# Reading a minibinder's interface with ribosomal protein uL24

The binder covers a stretch of strands and loops on uL24, a protein of the bacterial large ribosomal subunit. This surface mixes nonpolar side chains with lysines, arginines and exposed backbone.

Target sequence: MRKIRKGDEVVVIAGKDKGRRGTVLRVVDDERVVVEGINKVKKHQRPNPLKGTTGGIIEKEMPIHVSNVAIFNPHTQKPDRVGFKILEDKRKVRYFKSNGEVIDV

Starting binder, a helical design of 79 residues: GPEGWSERERKYFEFFKETLRELFRELREEYGGRLSEEDYRNYGLLLVEMFQEAMPEISEEILEEYLELTFEEALREVQ

Backbone model:
């Protein structure tokens, strides 16, 4: 079971975006995620009149390593860690370690 | 080729493919029919650069192969 999933709110805890918060847009693999508004890379395409090409700009969120993020706990308003437990109805769910609240409702 | 890729490279291929399709849809929405095939190819090459910088563990040769394998379908979806 993955600790960080698409749709989670996460806080960046290391690197150039440290302290920023965003929603996980995609889990790329076991080590990398894409987070909305985080690690945005901008590239310019310059016009080339000889080739008839127009200039433009593209901007995309690029993946960051999962070790650089932590789940955001909305109950405590702080970064937190993820635990796993089995509920009385036999569902295995994630919970916030700080206060035990279930993440997967 | 794809048969020689590691499991990580296969996952990055799927991510690249989806990102390229999203990029081309955004470009079509922004520019309409004004972009040439060469413009789209140049934007695809910028995406390769962005991936190289973000994920240096994947070689440029493999990333260019990703573009080669995905470009035609992505372009067709917006033409």
């Amino acid at each position: 079971m993955r600790k960080i999933r698409k749709g989670d709110e996460v806080v960046v805890i290391a690197g150039k975006d440290k302290g920023r918060r965003g929603t996980v847009l995609r889990v790329v693999d076991d080590e990398r995620v894409v987070v909305e508004g985080i690690n945005k890379v901008k590239k310019h395409q310059r016009p080339n009149p000889l080739k008839g090409t127009t200039g433009g700009i593209i901007e995309k969120e690029m993946p960051i390593h999962v070790s650089n993020v932590a789940i955001f706990n909305p109950h405590t308003q702080k970064p937190d860690r993820v635990g796993f437990k089995i509920l009385e109805d036999k569902r295995k769910v994630r919970y916030f370690k700080s206060n035990g609240e279930v993440i997967d409702v | 080729g794809p048969e020689g890729w590691s499991e990580r490279e296969r996952k990055y291929f799927e991510f690249f493919k989806e990102t390229l399709r999203e990029l081309f849809r955004e470009l079509r929405e922004e520019y309409g029919g004004r972009l040439s095939e060469e413009d789209y190819r140049n934007y695809g090459l910028l995406l390769v650069e962005m991936f190289q910088e973000a994920m240096p563990e994947i070689s440029e040769e493999i990333l260019e192969e990703y573009l080669e394998l995905t470009f035609e379908e992505a372009l067709r979806e917006v033409q």

All structures and effects here come from computation, not experiment. Each candidate makes its replacements together in the current lead, the best binder so far, and is compared with it.

## The second helix and its neighbours

Does L45Y/M50E/E68D weaken binding?

Prediction: Yes, greatly; no reliable complex emerges. The binder's Met50, in helix 2, lies against the target's Val41, Lys43, Ile58 and Lys60, while its Leu45 and Glu68 make no lasting contact. Putting a charge against valine and isoleucine is plausibly costly, though the other replacements may contribute.

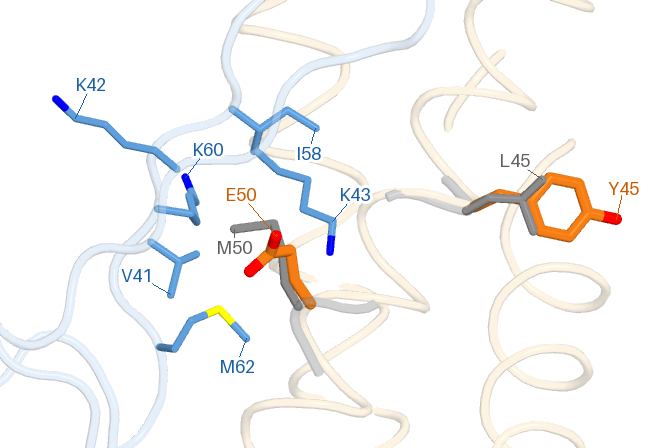
M50E and L45Y near the target's Val41, Lys43 and Ile58, with old side chains gray, new ones orange and target residues blue. In every panel, a dashed line is a polar contact in that particular model; the discussion ignores those that don't recur across predictions.

What happens to binding with L46Y/M55Y/L69E?

Prediction: It gets much weaker, and the binder's placement becomes uncertain. Its Leu46 normally meets the target's Lys43, Gln45 and Ile58, and its loop residue Met55 meets Arg32 and Pro63. Tyrosines may crowd these sites, or charging position 69 in helix 3 may unsettle the fold.

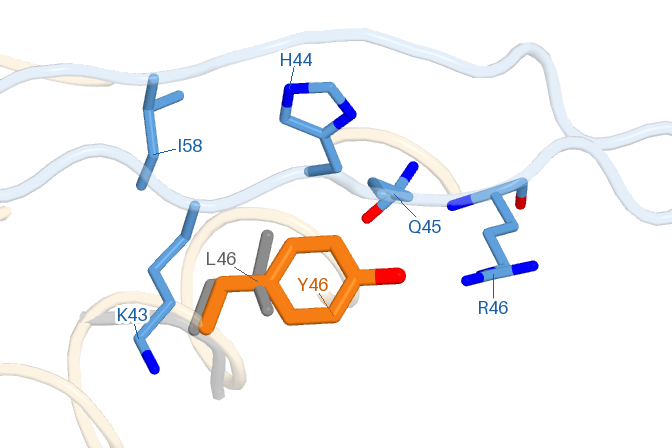
L46Y, overlaid on the lead's pose, beside the target's Lys43, Gln45 and Ile58.

Does G4Y/N42G/T70S help or hurt?

Prediction: It helps, and this candidate becomes the current lead. Binder positions 4 and 70 have no lasting target contact, and Gly42 keeps only the brush with the target's Gln45, losing Thr53. The binder's Asp39 gains a backbone hydrogen bond to Gln45, and its Tyr12 switches hydrogen-bond partner from Arg32 to Asp29. A smaller residue 42 may let helix 2 settle, but its effect is not isolated.

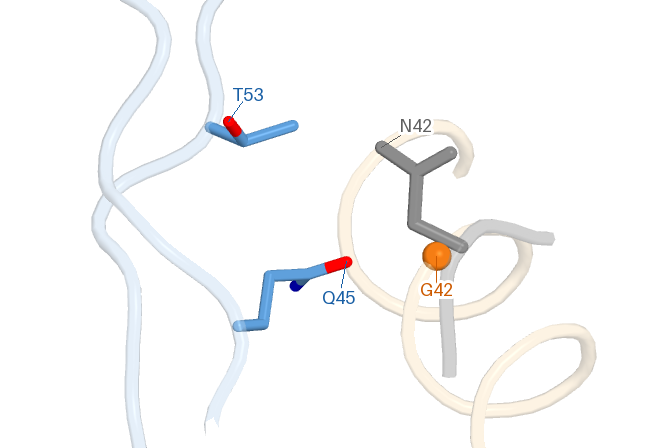
N42G beside the target's Gln45 and Thr53.

Is D39N/Y43T/E53Q beneficial, detrimental or neutral?

Prediction: Strongly detrimental. Asn39 loses the binder's hydrogen bonds to the target's Gln45 and Thr54. Thr43 only grazes Gln45 and Ile58, where tyrosine nestled and reached the backbone of Gly55 and Gly56. Gln53 reduces a salt bridge with the target's Lys43 to a hydrogen bond. Helix 2 thus loosens at several points.

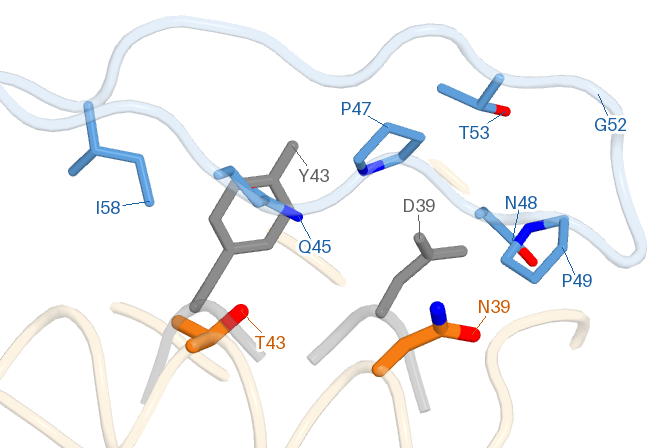
Y43T and D39N near the target's Gln45, Thr53 and Ile58.

## The first helix and the strand surface

Would you keep F15V/E38K/Y43D or drop it?

Prediction: Drop it; binding suffers badly, with no dependable docking. The replacements remove the binder's Phe15 ring from the target's Arg26, Val28, Val34 and Pro63, and its Tyr43 ring from Gln45 and Ile58. Neither smaller substitute is likely to fill the gap, and the new Lys38 may repel the target's Lys51.

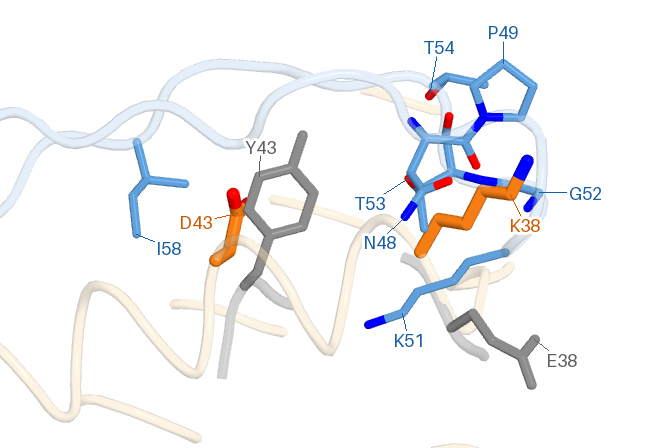
Y43D and E38K, overlaid on the lead's pose, near the target's Lys51, Thr53 and Ile58.

Does F15W/E38D/L46Y weaken binding?

Prediction: Yes, severely, leaving no credible bound arrangement. The binder's Glu38 only skims the target, whereas its Phe15 and Leu46 are well engaged. Enlarging both may overfill their sites, but the blame cannot be divided.

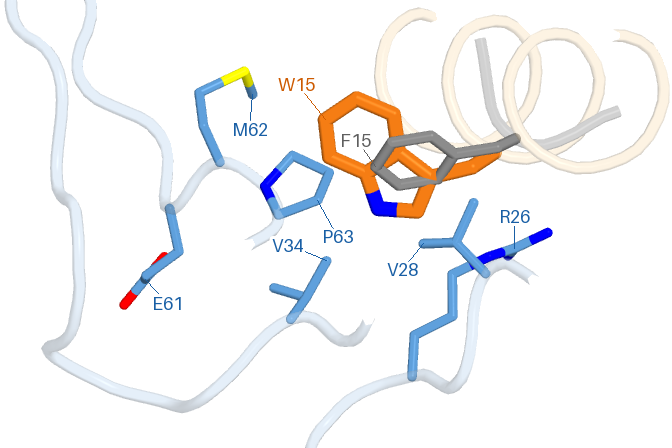
F15W, overlaid on the lead's pose, among the target's Arg26, Val28, Val34 and Pro63.

What happens to binding with F15K/G42N/M55L?

Prediction: It falls sharply, and no reliable complex forms. Lysine at binder position 15 would bring positive charge to valines and an arginine, a poor match. The candidate also restores Asn42 and alters the loop methionine that touches the target's Arg32, so other causes remain possible.

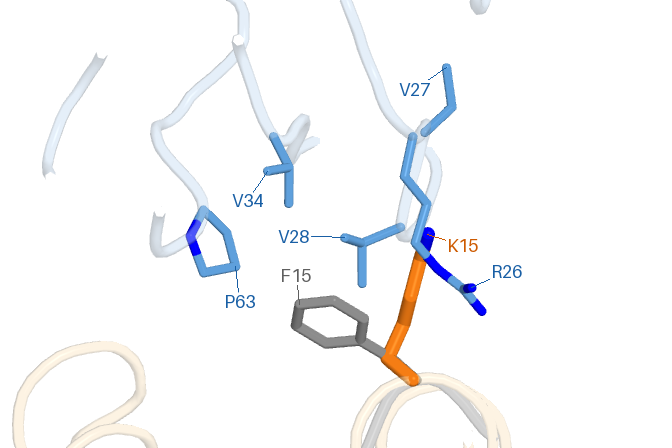
F15K, overlaid on the lead's pose, near the target's Arg26, Val28 and Val34.

Does E18D/L27Q/E38D help or hurt?

Prediction: It helps, and all three replacements carry into the current lead. In helix 1, Asp18 turns a glancing contact with the target's Arg26 into a salt bridge, and Gln27 sits more closely against Ile58. The binder's Asp38 remains peripheral. Its Tyr31 and Arg34 gain hydrogen bonds to the target backbone at Ile57 and Thr54, respectively, while its Tyr43 lets go of Gly56. The gain may be shared across these adjustments.

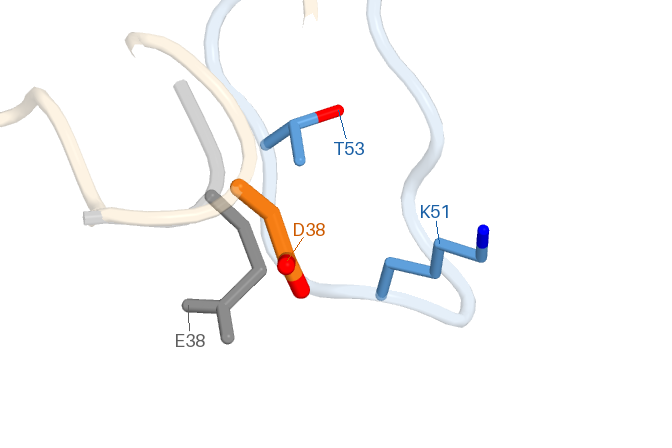
E38D near the target's Lys51 and Thr53.

## Charged partners and the target loop

Is L46F/E49D/E53K beneficial, detrimental or neutral?

Prediction: Detrimental. Along helix 2, Phe46 adds contact with the target's His44 and Asp49 keeps the salt bridge to its Lys43. However, Lys53 now faces that lysine with a like charge, a likely penalty. The binder's Tyr43 also loses its backbone hydrogen bond to Gln45, and its Met50 loses some packing.

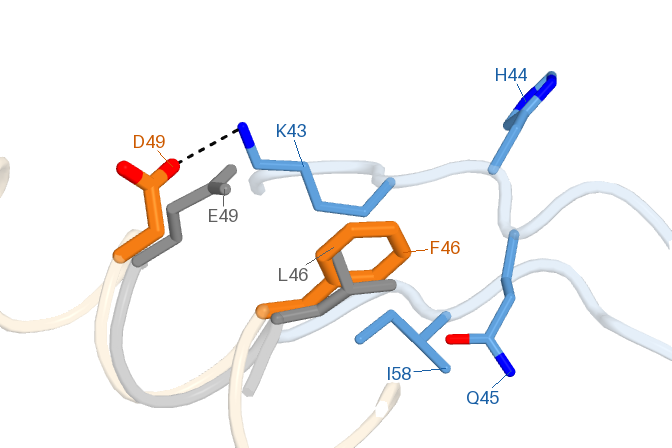
L46F and E49D beside the target's Lys43, His44, Gln45 and Ile58.

Would you keep E14R/Y31F/L46Y or drop it?

Prediction: Drop it; binding suffers. The binder's Phe31 lacks tyrosine's hydroxyl and loses the hydrogen bond to the target's Ile57 backbone, which Gln27 takes up while leaving Ile58. The binder's Tyr46 also leaves Ile58, though it bonds to the His44 backbone, and Arg14 still just brushes Arg26. Poorer coverage of Ile58 may explain the decline.

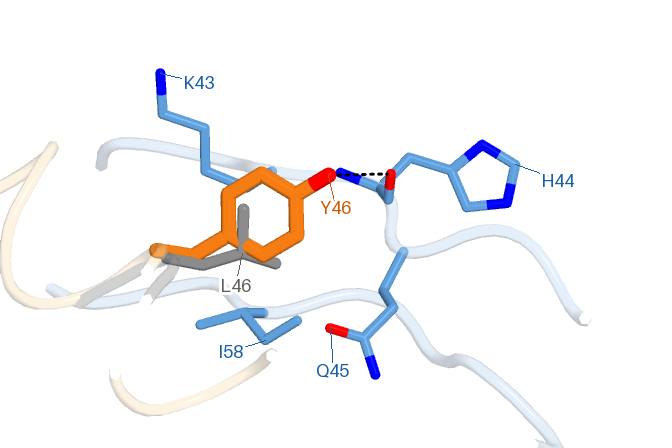
L46Y beside the target's Lys43, His44, Gln45 and Ile58.

Does D39E/A54L/E57L weaken binding?

Prediction: Yes, greatly, and the docking becomes uncertain. The binder's Asp39 hydrogen-bonds to the target's Gln45, Thr54 and Gly55, a network that a longer side chain may not fit. Leu54 adds bulk where alanine meets the target's Met62, and Leu57 cannot keep glutamate's salt bridge with Arg32.

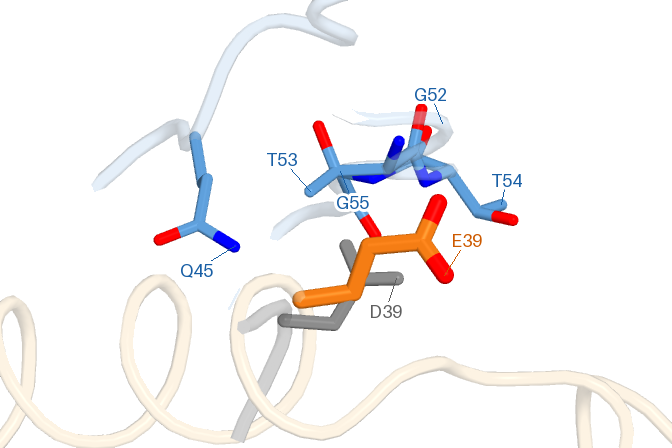
D39E, overlaid on the lead's pose, near the target's Gln45, Thr54 and Gly55.

What happens to binding with E26D/L35E/M55L?

Prediction: It gets far weaker, without a trustworthy complex. The binder's shorter Asp26 may fall short of the target's Lys60, and Glu35 puts charge where a loop leucine rests on Thr54. M55L, beside Arg32 and Pro63, again accompanies a steep loss but is never tested alone.

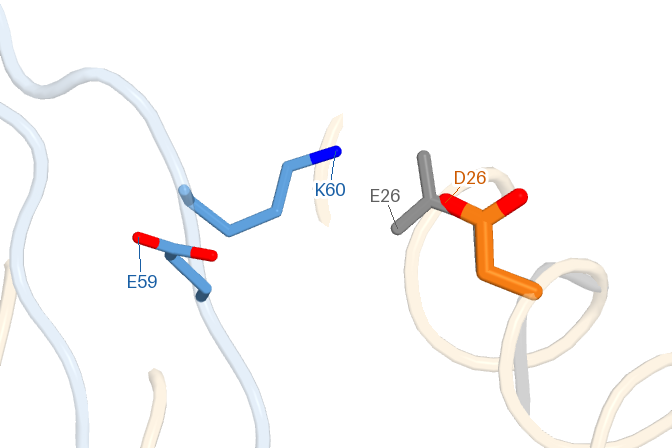
E26D, overlaid on the lead's pose, near the target's Glu59 and Lys60.

Does K11E/F15L/E49D help or hurt?

Prediction: Neither; the current lead stays. Binder position 11 trades one like-charge neighbour, the target's Arg2, for another, Asp29. Leu15 loses Val34 but still meets Arg26, Val28 and Pro63, suggesting that leucine can cover enough of this patch. The binder's Asp49 loses the salt bridge to the target's Lys43, so that pairing appears dispensable here.

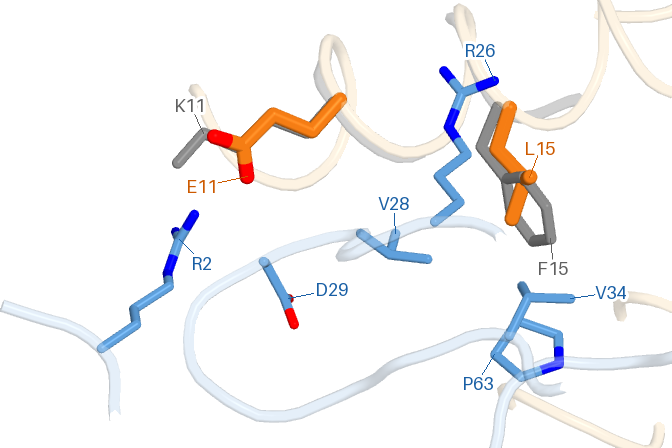
F15L and K11E near the target's Arg2, Arg26, Val28, Asp29 and Pro63.

## Helix 1 and the connecting loop

Is E29R/R34E/E64Y beneficial, detrimental or neutral?

Prediction: Strongly detrimental. Binder positions 29 and 64 have no lasting target contact before or after, but Glu34 loses the packing and backbone hydrogen bond that arginine makes with the target's Thr54. The binder's Gln27 and Tyr31 also lose their hold on Gly56 through Ile58, suggesting that this whole end shifts.

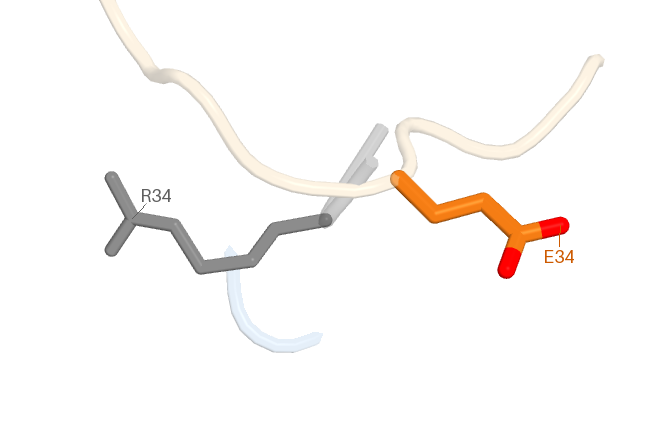
R34E, with the old binder overlaid on the new pose and no target residue close enough to draw.

Would you keep E22L/L23F/Y31H or drop it?

Prediction: Drop it; binding suffers heavily and no clear docking remains. In helix 1, Leu22 cannot form glutamate's salt bridge with the target's Lys60, Phe23 may crowd Ile58, and His31 may not reach the Ile57 backbone as tyrosine does.

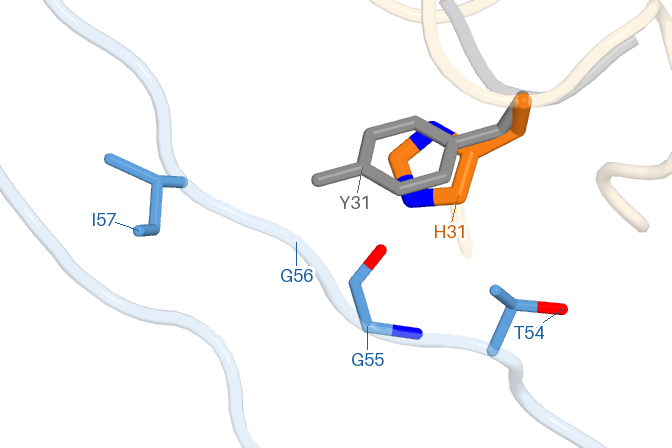
Y31H, overlaid on the lead's pose, near the target's Gly56 and Ile57.

Does D18Q/E22L/E26M weaken binding?

Prediction: Yes, greatly, with no reliable complex. The binder's Asp18 pairs with the target's Arg26, and its Glu22 and Glu26 pair with Lys60. Neutral replacements remove these attractions together, suggesting that the acidic face of helix 1 matters collectively.

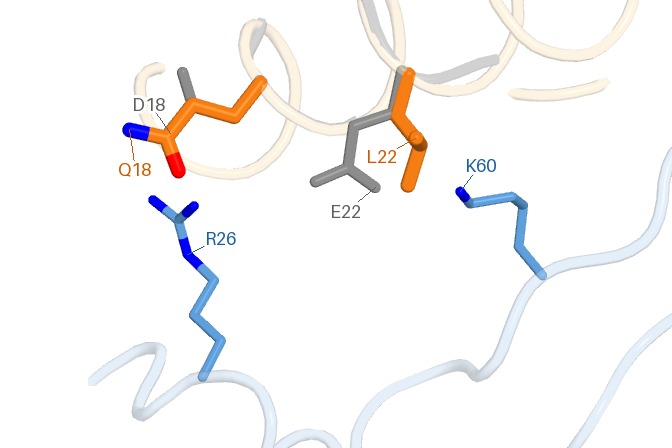
D18Q and E22L, overlaid on the lead's pose, near the target's Arg26 and Lys60.

What happens to binding with R34H/L35F/L47S?

Prediction: It weakens drastically, and the placement is again uncertain. Rigid rings may fit poorly where the binder's Arg34 and Leu35 rest on the target's Thr54. Its Leu47, in helix 2, only grazes Ile58, so serine there might instead harm the binder's own core.

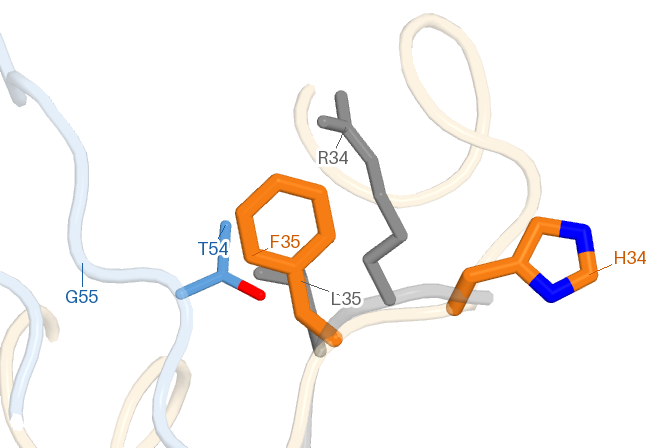
L35F and R34H, overlaid on the lead's pose, near the target's Thr54 and Gly55.

## What this surface asks of a binder

The best design combines G4Y, N42G and T70S with E18D, L27Q and E38D. It is predicted to bind far better than the start, with a confidently modelled interface.

Final binder sequence: GPEYWSERERKYFEFFKDTLRELFREQREEYGGRLSEDDYRGYGLLLVEMFQEAMPEISEEILEEYLELSFEEALREVQ

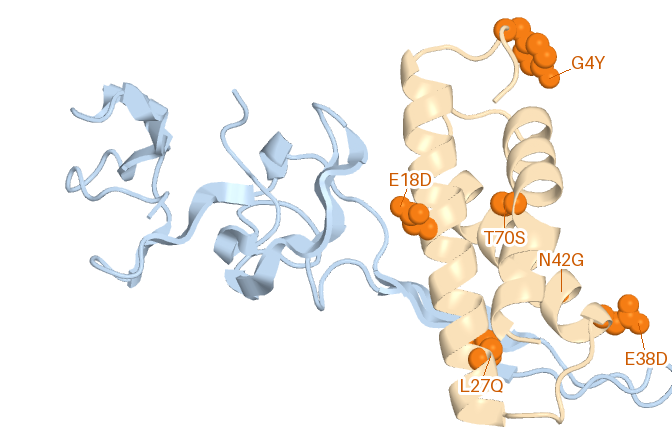
The whole final complex, with the target pale blue, the binder pale orange and side chains differing from the start as orange spheres.

The predictions favor nonpolar coverage of two patches. The binder's Phe15 covers the target's Val28, Val34 and Pro63, with leucine apparently tolerated. Its Leu23, Tyr43, Leu46 and Met50 surround the target's Ile58, joined by Gln27.

They also favor acidic binder residues facing the target's positive charges: Asp18 at Arg26, Glu22 and Glu26 at Lys60, Glu53 at Lys43 and Glu57 at Arg32. The binder's Tyr31, Arg34, Asp39 and Tyr43 hold the target's Thr54 to Ile57 backbone through hydrogen bonds, with a small Gly42 near Gln45.

Because the replacements come in groups, single-position rules remain inferences. On that footing, the predictions argue against charge at binder positions 15 and 50, rings at 46, lysine at 53, stripping the acids from helix 1, and disturbing the residues that hold the target's loop.